Swapping side chains on a minibinder for a Chloroflexota PIN domain protein

The target is a PIN domain-containing protein from Chloroflexota.

Target sequence: MPLYARNDICVDSRLKVFLDTSVLFSAVHSETEGARLILKLGEAGIISLWIGTWVLQEMQNVLDRKSPKSIGGFALLLDRAQIQVGEKPEMQILRQAQSMLDYLPDAQVLAEALIIKADYMVSFDREHLLVGNPQLSPLPFPVGTAGDFLVWYKERLTKEK

Starting binder: MKIRIRTAARRKAIIRSLKRLYREWKKELEEGDNSKDGKIFIEILKLTLKRMEKWERRARRRR

The two are predicted to dock like this:
Amino acid sequence: MPLYARNDICVDSRLKVFLDTSVLFSAVHSETEGARLILKLGEAGIISLWIGTWVLQEMQNVLDRKSPKSIGGFALLLDRAQIQVGEKPEMQILRQAQSMLDYLPDAQVLAEALIIKADYMVSFDREHLLVGNPQLSPLPFPVGTAGDFLVWYKERLTKEK
Amino acid sequence: MKIRIRTAARRKAIIRSLKRLYREWKKELEEGDNSKDGKIFIEILKLTLKRMEKWERRARRRR
Repeated sequence: MPLYARNDICVDSRLKVFLDTSVLFSAVHSETEGARLILKLGEAGIISLWIGTWVLQEMQNVLDRKSPKSIGGFALLLDRAQIQVGEKPEMQILRQAQSMLDYLPDAQVLAEALIIKADYMVSFDREHLLVGNPQLSPLPFPVGTAGDFLVWYKERLTKEK
Repeated sequence: MKIRIRTAARRKAIIRSLKRLYREWKKELEEGDNSKDGKIFIEILKLTLKRMEKWERRARRRR
């Protein structure tokens, strides 16, 4: 009888996957297959792709400097992959992020992943988050490269049958 | 992780999209590069389709 969504189930229970600028830049310029494939999973609607306002601004700045002709491609990519932009983190969330890392320049990006309650964060070049520090507060989600995410997601699907 | 889609139209759209993606990537693997990430991606598509089709069968029984 009661397969009600009322108490047990979020209306959108897809995994929330946060992407940083390195992943977006790679995908726009087709630099890695993994980044491109993650976007296809978002386009298909089986995972929920997220960025924040800081990541969006950083990406715009990088494109303006290095590849201004790619701005149109980036806009199309955001639309096709159904990438959502999270709210700006409050100070409480920023302080939480700072307790979880020993490299403060990454705190803003981490806070953006925290406020959307990401299930996974994908990055190629944030060494301090990819490696982590066991003496700090644990991250509430894994951080990995695009290839790491694909392995992790496949294993998750296998275990859930 | 739960993939829960409340409307039949949205479920069918996702299934169609996954089937298209599977056909495209299977063809690409057969004709070209057999990358590690591409092989993992195909397995993800297979597993997701199997789950979505099981869910669709359960939804039909409730109608």

All structures and outcomes here are computed predictions, and none has been tested experimentally.

The first mutant is K2Y+G38S, and predicted binding is unchanged. At the start of the binder's first helix, K2 makes a backbone hydrogen bond to target S13, whereas tyrosine rests against target L15 and hydrogen bonds to R156 and E160. In the second helix, the new serine hydrogen bonds to target E33. These gains may be offset by lost packing, of binder L21 against target K40 and binder W25 against target E33. The starting binder remains the best design so far.

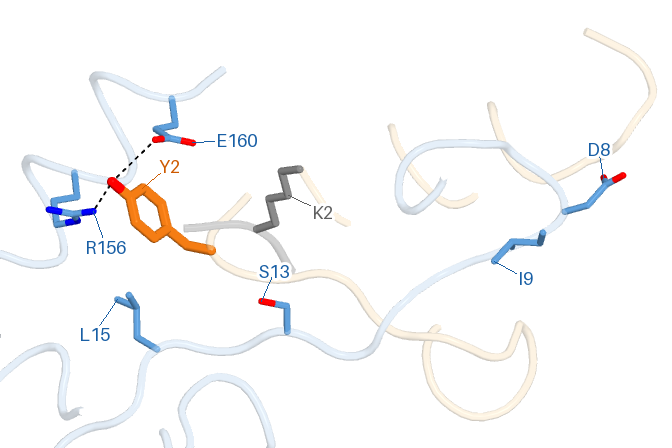
K2Y near target S13, L15, R156 and E160, with the old side chain gray, the new one orange and target residues blue. Throughout, dashed lines are the polar contacts of just the one model drawn; the text follows the consensus of the predictions, so the two can differ.

With I14L+W25E, predicted binding is improved. Both swaps are in the first helix. W25 lies across target E33, L37 and K40, and glutamate trades that packing for a salt bridge to target R36, despite sitting near the like-charged E33. Position 14 only grazes target A44 and its neighbors with either side chain. The binder repositions, and its S35 loses a hydrogen bond to target E33. The salt bridge is a plausible source of the gain, though the swaps come together. This becomes the best design so far.

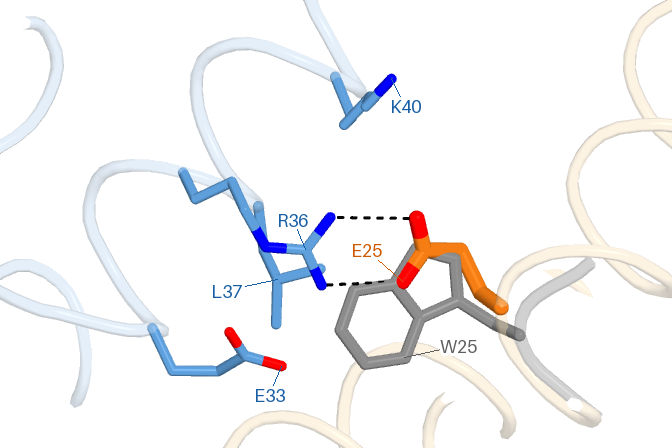
W25E beside target E33, R36, L37 and K40.

E43D+L45F, both in the second helix, gives much weaker predicted binding. Aspartate keeps the contact with target K154 and adds a salt bridge to it. Phenylalanine presses against target L41, A44 and I46, where leucine only brushes I46. The added contacts look attractive, but the binder also moves, so the ring may be too bulky for the fit. Neither swap is kept.

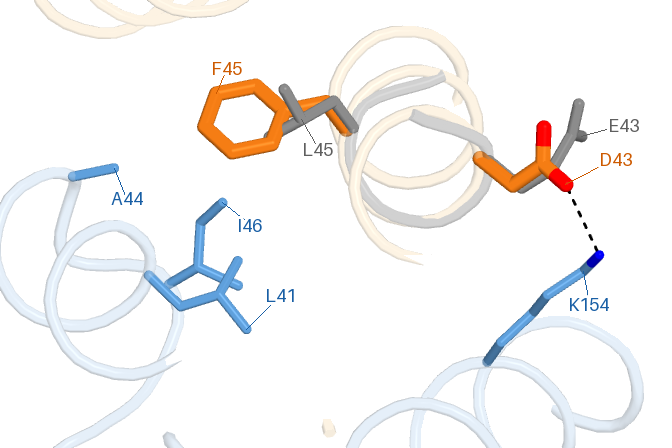
L45F and E43D with target L41, A44, I46 and K154.

E25D+L47E is also predicted to impair binding severely, and is dropped. The shorter acid at binder position 25 pairs with target K40 instead of R36. In the second helix, glutamate still touches target L157, but replaces a leucine-to-leucine contact with a charge against a greasy surface. Either swap could be costly, and the shifted binder's new polar contacts with target E33 and K154 do not compensate.

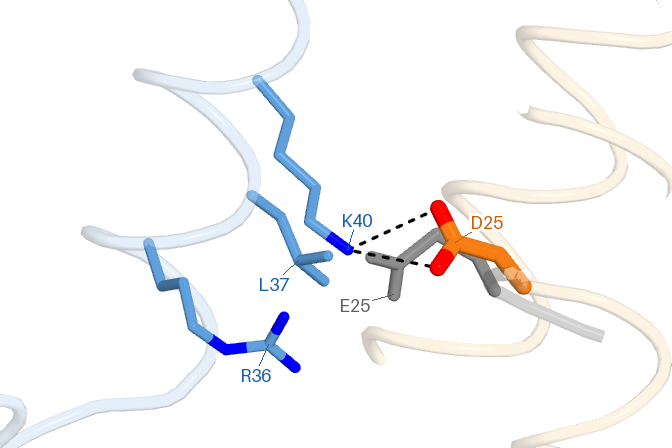
E25D near target R36, L37 and K40.

G38M+L47D is a poorer predicted binder than the best design so far. Methionine reaches target L37, which glycine hardly touches, while the short, charged aspartate nearly loses target L157, and the binder settles differently. Giving up the hydrophobic contact at 47 is a reasonable suspect, although crowding at 38 could contribute. Both swaps are discarded.

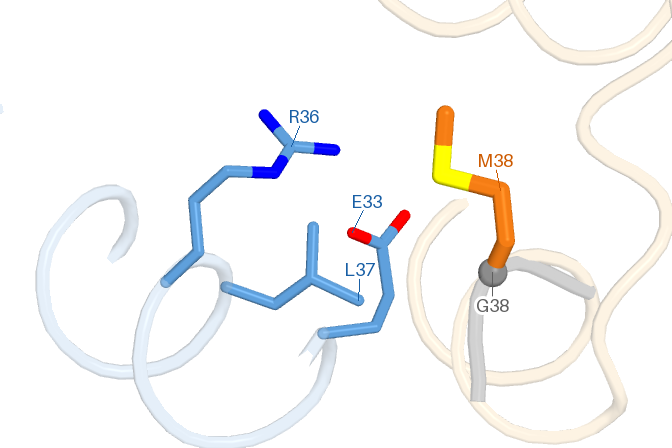
G38M beside target E33, R36 and L37.

M1F+I5K leaves predicted binding where it was. In the best design so far, neither of these N-terminal positions has a steady contact with the target, and neither gains one, although the binder's placement changes. An aromatic ring or a charge probably has little to act on here, and the swaps are not kept.

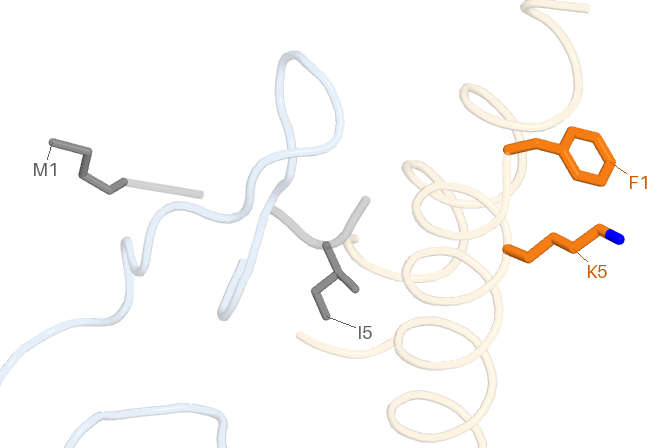
M1F and I5K, with the old binder laid onto the new pose and no target residue close enough to draw.

I3M+R6K makes no difference to predicted binding either, and is set aside. Both swaps are conservative and early in the first helix. Position 3 stays clear of the target, and lysine at 6 picks up only a glancing contact with target A5 and D8, apparently too little to matter.

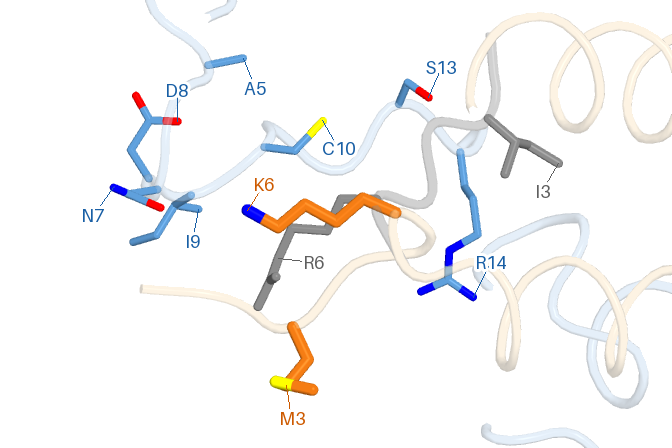
R6K and I3M near target A5, D8, I9 and S13.

For D37S+E43F, predicted binding is reduced. D37, at the start of the second helix, sits against target E33 and L150 and hydrogen bonds to the backbone of G34. Serine loses that bond and keeps only faint contacts. Phenylalanine at 43 lies along target K154, as glutamate does, but has no charge to complement it. Binder I40 also loses target V151, and binder I44 loses L150, which suggests that the helix is less well seated. The mutant is dropped.

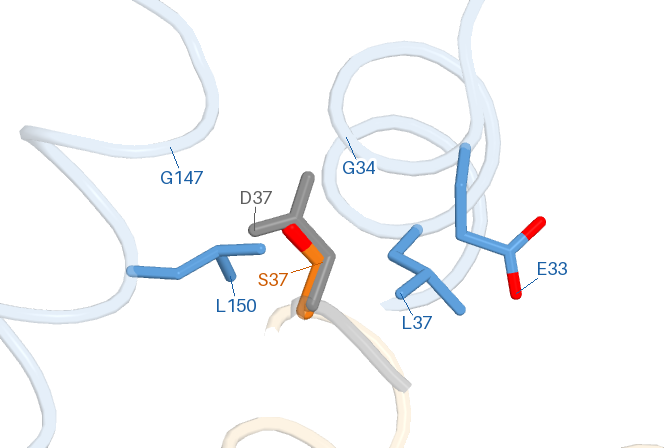
D37S among target E33, G34, L37, G147 and L150.

I3L+E25W is expected to hurt binding, and is not kept. Leucine at 3 merely skims target I9. The restored tryptophan covers target E33, R36 and L37 but cannot form the salt bridge to R36. Since the methionine swap at 3 is tolerated, position 25 is the likelier cause. Together with the earlier gain from I14L+W25E, this suggests that a charge partner suits this polar patch better than a large ring.

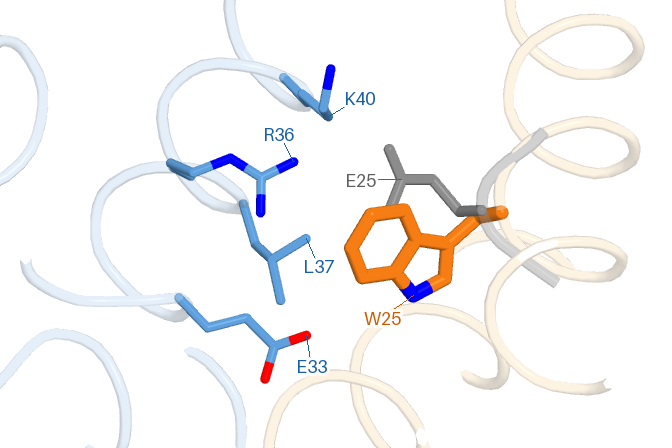
E25W beside target E33, R36, L37 and K40.

Predicted binding is weaker with L21V+L47F. In the first helix, valine sits against target K40 and A44 more closely than leucine does, and phenylalanine at 47 reaches target K161 as well as L157. The binder shifts, gaining first-helix contacts around target E43 to G45, while its I40 loses target V151. That may be a poor trade, but the contacts do not single out either swap, and both are discarded.

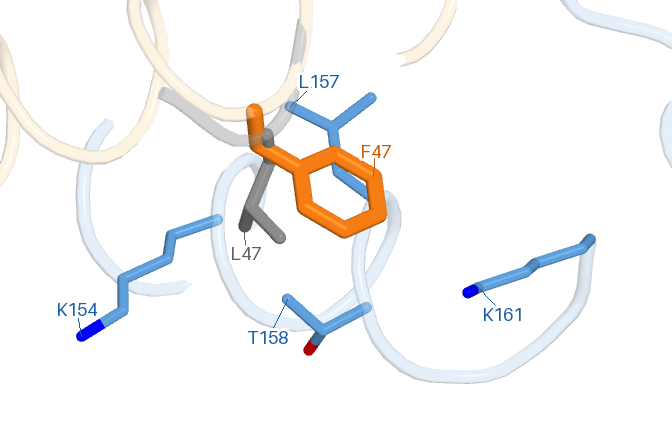
L47F near target K154, L157, T158 and K161.

K2S+R51E has no clear effect on predicted binding. Position 2 is out of contact before and after. R51, further along the second helix, forms a salt bridge with target E160, lies against L157 and E160, and hydrogen bonds to their backbones. Glutamate loses all of this as the binder moves, so these contacts at the edge of the site seem dispensable. The best design so far stays as it is.

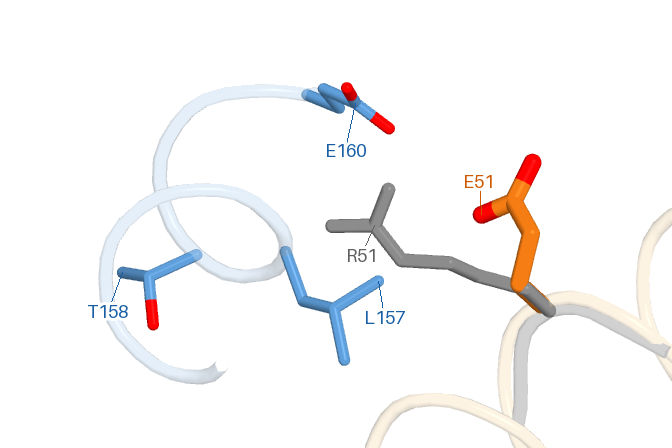
R51E near target L157, T158 and E160.

K2F+L45Y is a far poorer predicted binder, and is rejected. Phenylalanine at 2 gains a backbone hydrogen bond to target S13. Tyrosine at 45 pushes against target L41, A44 and I46, just as phenylalanine does at that position. Other swaps at 2 are tolerated, while both aromatics at 45 come with a large loss, so the likely problem is too much bulk against this part of the target.

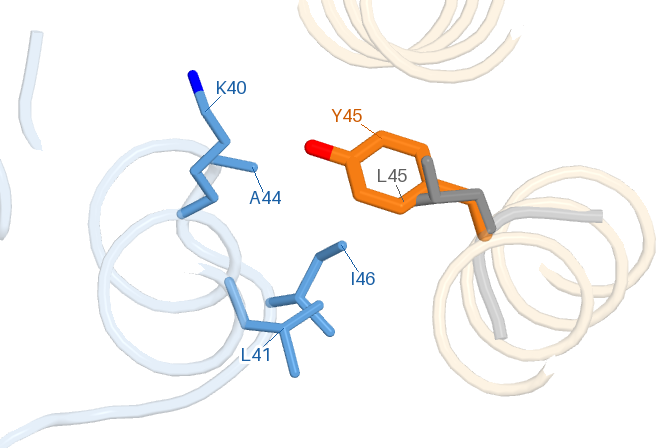
L45Y against target K40, L41, A44 and I46.

G38R+L47F is predicted to impair binding. Arginine forms a salt bridge with target E33 but also comes near the positive R36. Phenylalanine spreads over target K154, L157 and T158, and the binder moves. Every replacement of L47, acidic or aromatic, has come with a predicted loss, which suggests that a medium-sized hydrophobic side chain fits best, although each has had a partner swap. Neither change is carried forward.

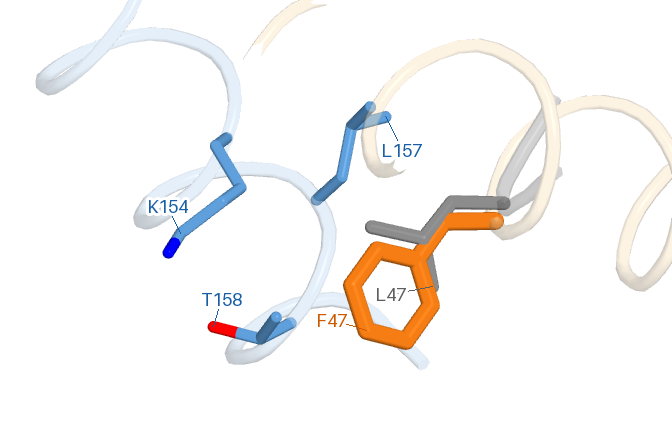
L47F beside target K154, L157 and T158.

With I5V+R6Q, predicted binding is unchanged, and the swaps are left out. Binder position 5 stays away from the target, and glutamine at 6 only brushes target D8. Trimming one side chain and removing a charge from the other apparently matters little this far from the main interface.

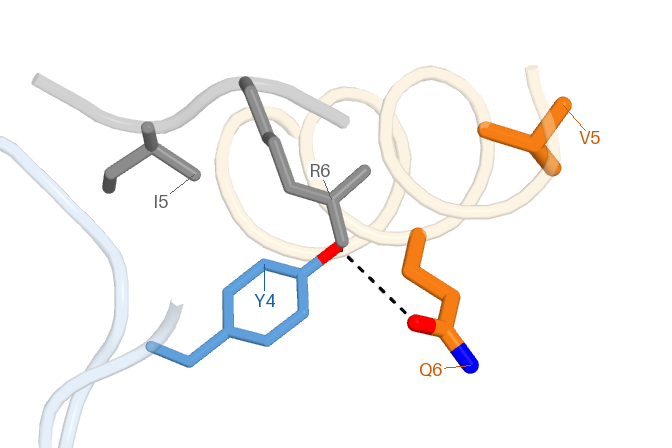
R6Q and I5V near target Y4, with the old binder laid onto the new pose.

R4L+R51Q is expected neither to help nor to hurt. Leucine at 4 grazes target C10 and V11, where arginine has no steady contact, and binder M1 gains a backbone hydrogen bond to target E160. Glutamine at 51 gives up the salt bridge and hydrogen bonds, keeping only a light touch on E160. This again suggests that R51 is optional. The mutant is not adopted.

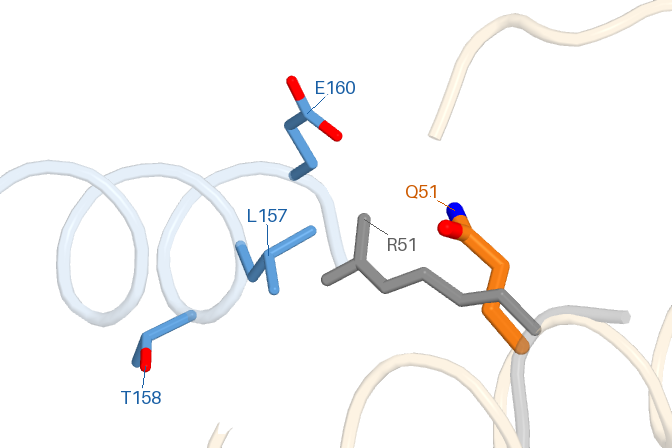
R51Q near target L157, T158 and E160.

Predicted binding stays level with I5T+S35T. Position 5 still meets nothing on the target. Position 35, in the loop between the binder's helices, just reaches target E33 as either serine or threonine, so the extra methyl group seems to add little. The binder shifts and its R10 pairs with target D8, without a predicted benefit. Neither swap is kept.

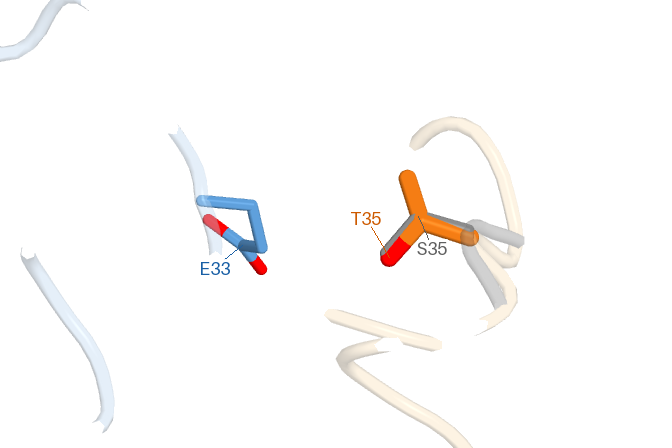
S35T beside target E33.

K2R+F41Y is about as good a predicted binder as the best design so far, and does not replace it. Position 2 remains out of contact. In the second helix, tyrosine lies against target L37, K40 and L41 just as phenylalanine does, so there appears to be room for the hydroxyl. As the binder adjusts, its E25 switches from target R36 to K40, which binder E28 also pairs with. The R36 salt bridge is therefore probably not essential in itself.

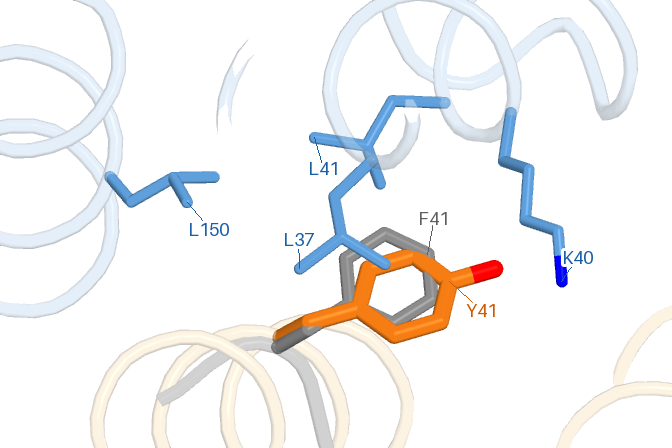
F41Y among target L37, K40, L41 and L150.

S17R+L18T gives stronger predicted binding. Both swaps are in the middle of the first helix. S17 has no steady contact, whereas arginine reaches target A44, lying against it and hydrogen bonding to its backbone. A44 ends a target helix, where free carbonyl groups generally welcome a positive hydrogen bond donor. Threonine keeps leucine's contact with target I46 using a smaller side chain. The binder resettles, and its F41 loses contact with target K40. Arginine offers the more obvious explanation, but the smaller residue at 18 may help too. Both swaps are kept.

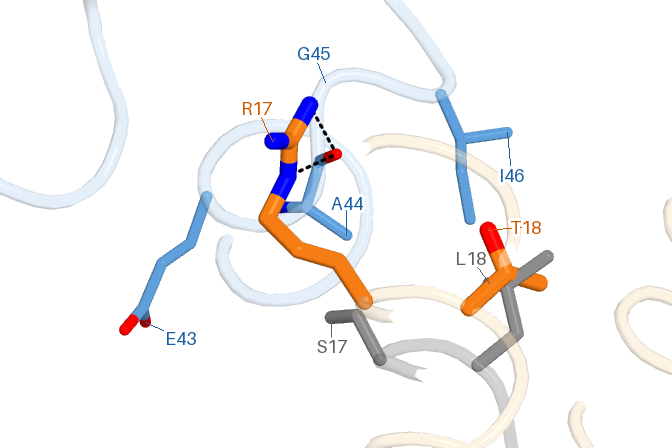
L18T and S17R near target E43, A44, G45 and I46.

That mutant is the best design overall. It carries I14L+S17R+L18T+W25E, and its predicted binding is much stronger than the starting binder's, with a confidently modelled interface.

Final binder: MKIRIRTAARRKALIRRTKRLYREEKKELEEGDNSKDGKIFIEILKLTLKRMEKWERRARRRR

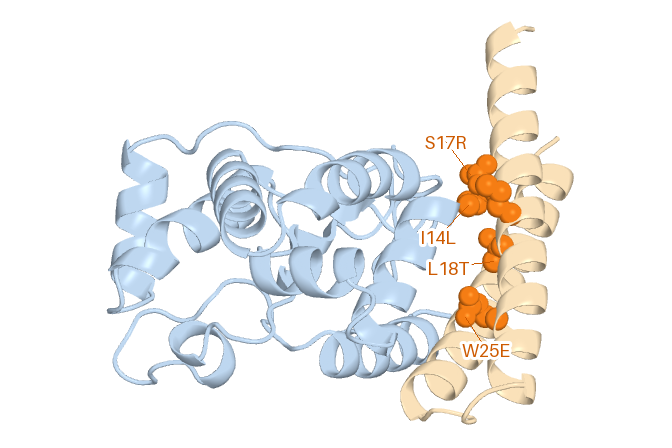
The final complex, with the target pale blue, the binder pale orange and the side chains that differ from the start as orange spheres.

The predictions favor a binder whose second helix lays hydrophobic side chains across two target helices. Binder I40 and I44 cover the stretch from target L150 to L157, binder F41 meets target L37 and L41, and binder L47 rests on target L157. I40 and I44 are never swapped, so their importance is inferred from contacts. Position 41 accepts phenylalanine or tyrosine, while leucine looks best at 45 and 47. Around this core, binder D37 sits by target E33 and L150 and binder E43 by target K154, and both seem worth keeping.

On the first helix, the predictions favor glutamate at 25, within reach of target R36 or K40, and leucine at 21 against target K40. Arginine at 17, threonine at 18 and leucine at 14 are the favored set for target A44, I46 and G45, respectively.

The main things to avoid are aromatics at 45, acids or phenylalanine at 47, and tryptophan or aspartate at 25. Large side chains at 38 are doubtful, since they appear only alongside swaps at 47. The first six residues and positions 35 and 51 make little predicted difference in the swaps tried. Added contacts often accompany weaker predicted binding here, so a good fit of both helices seems to matter more than any extra touch.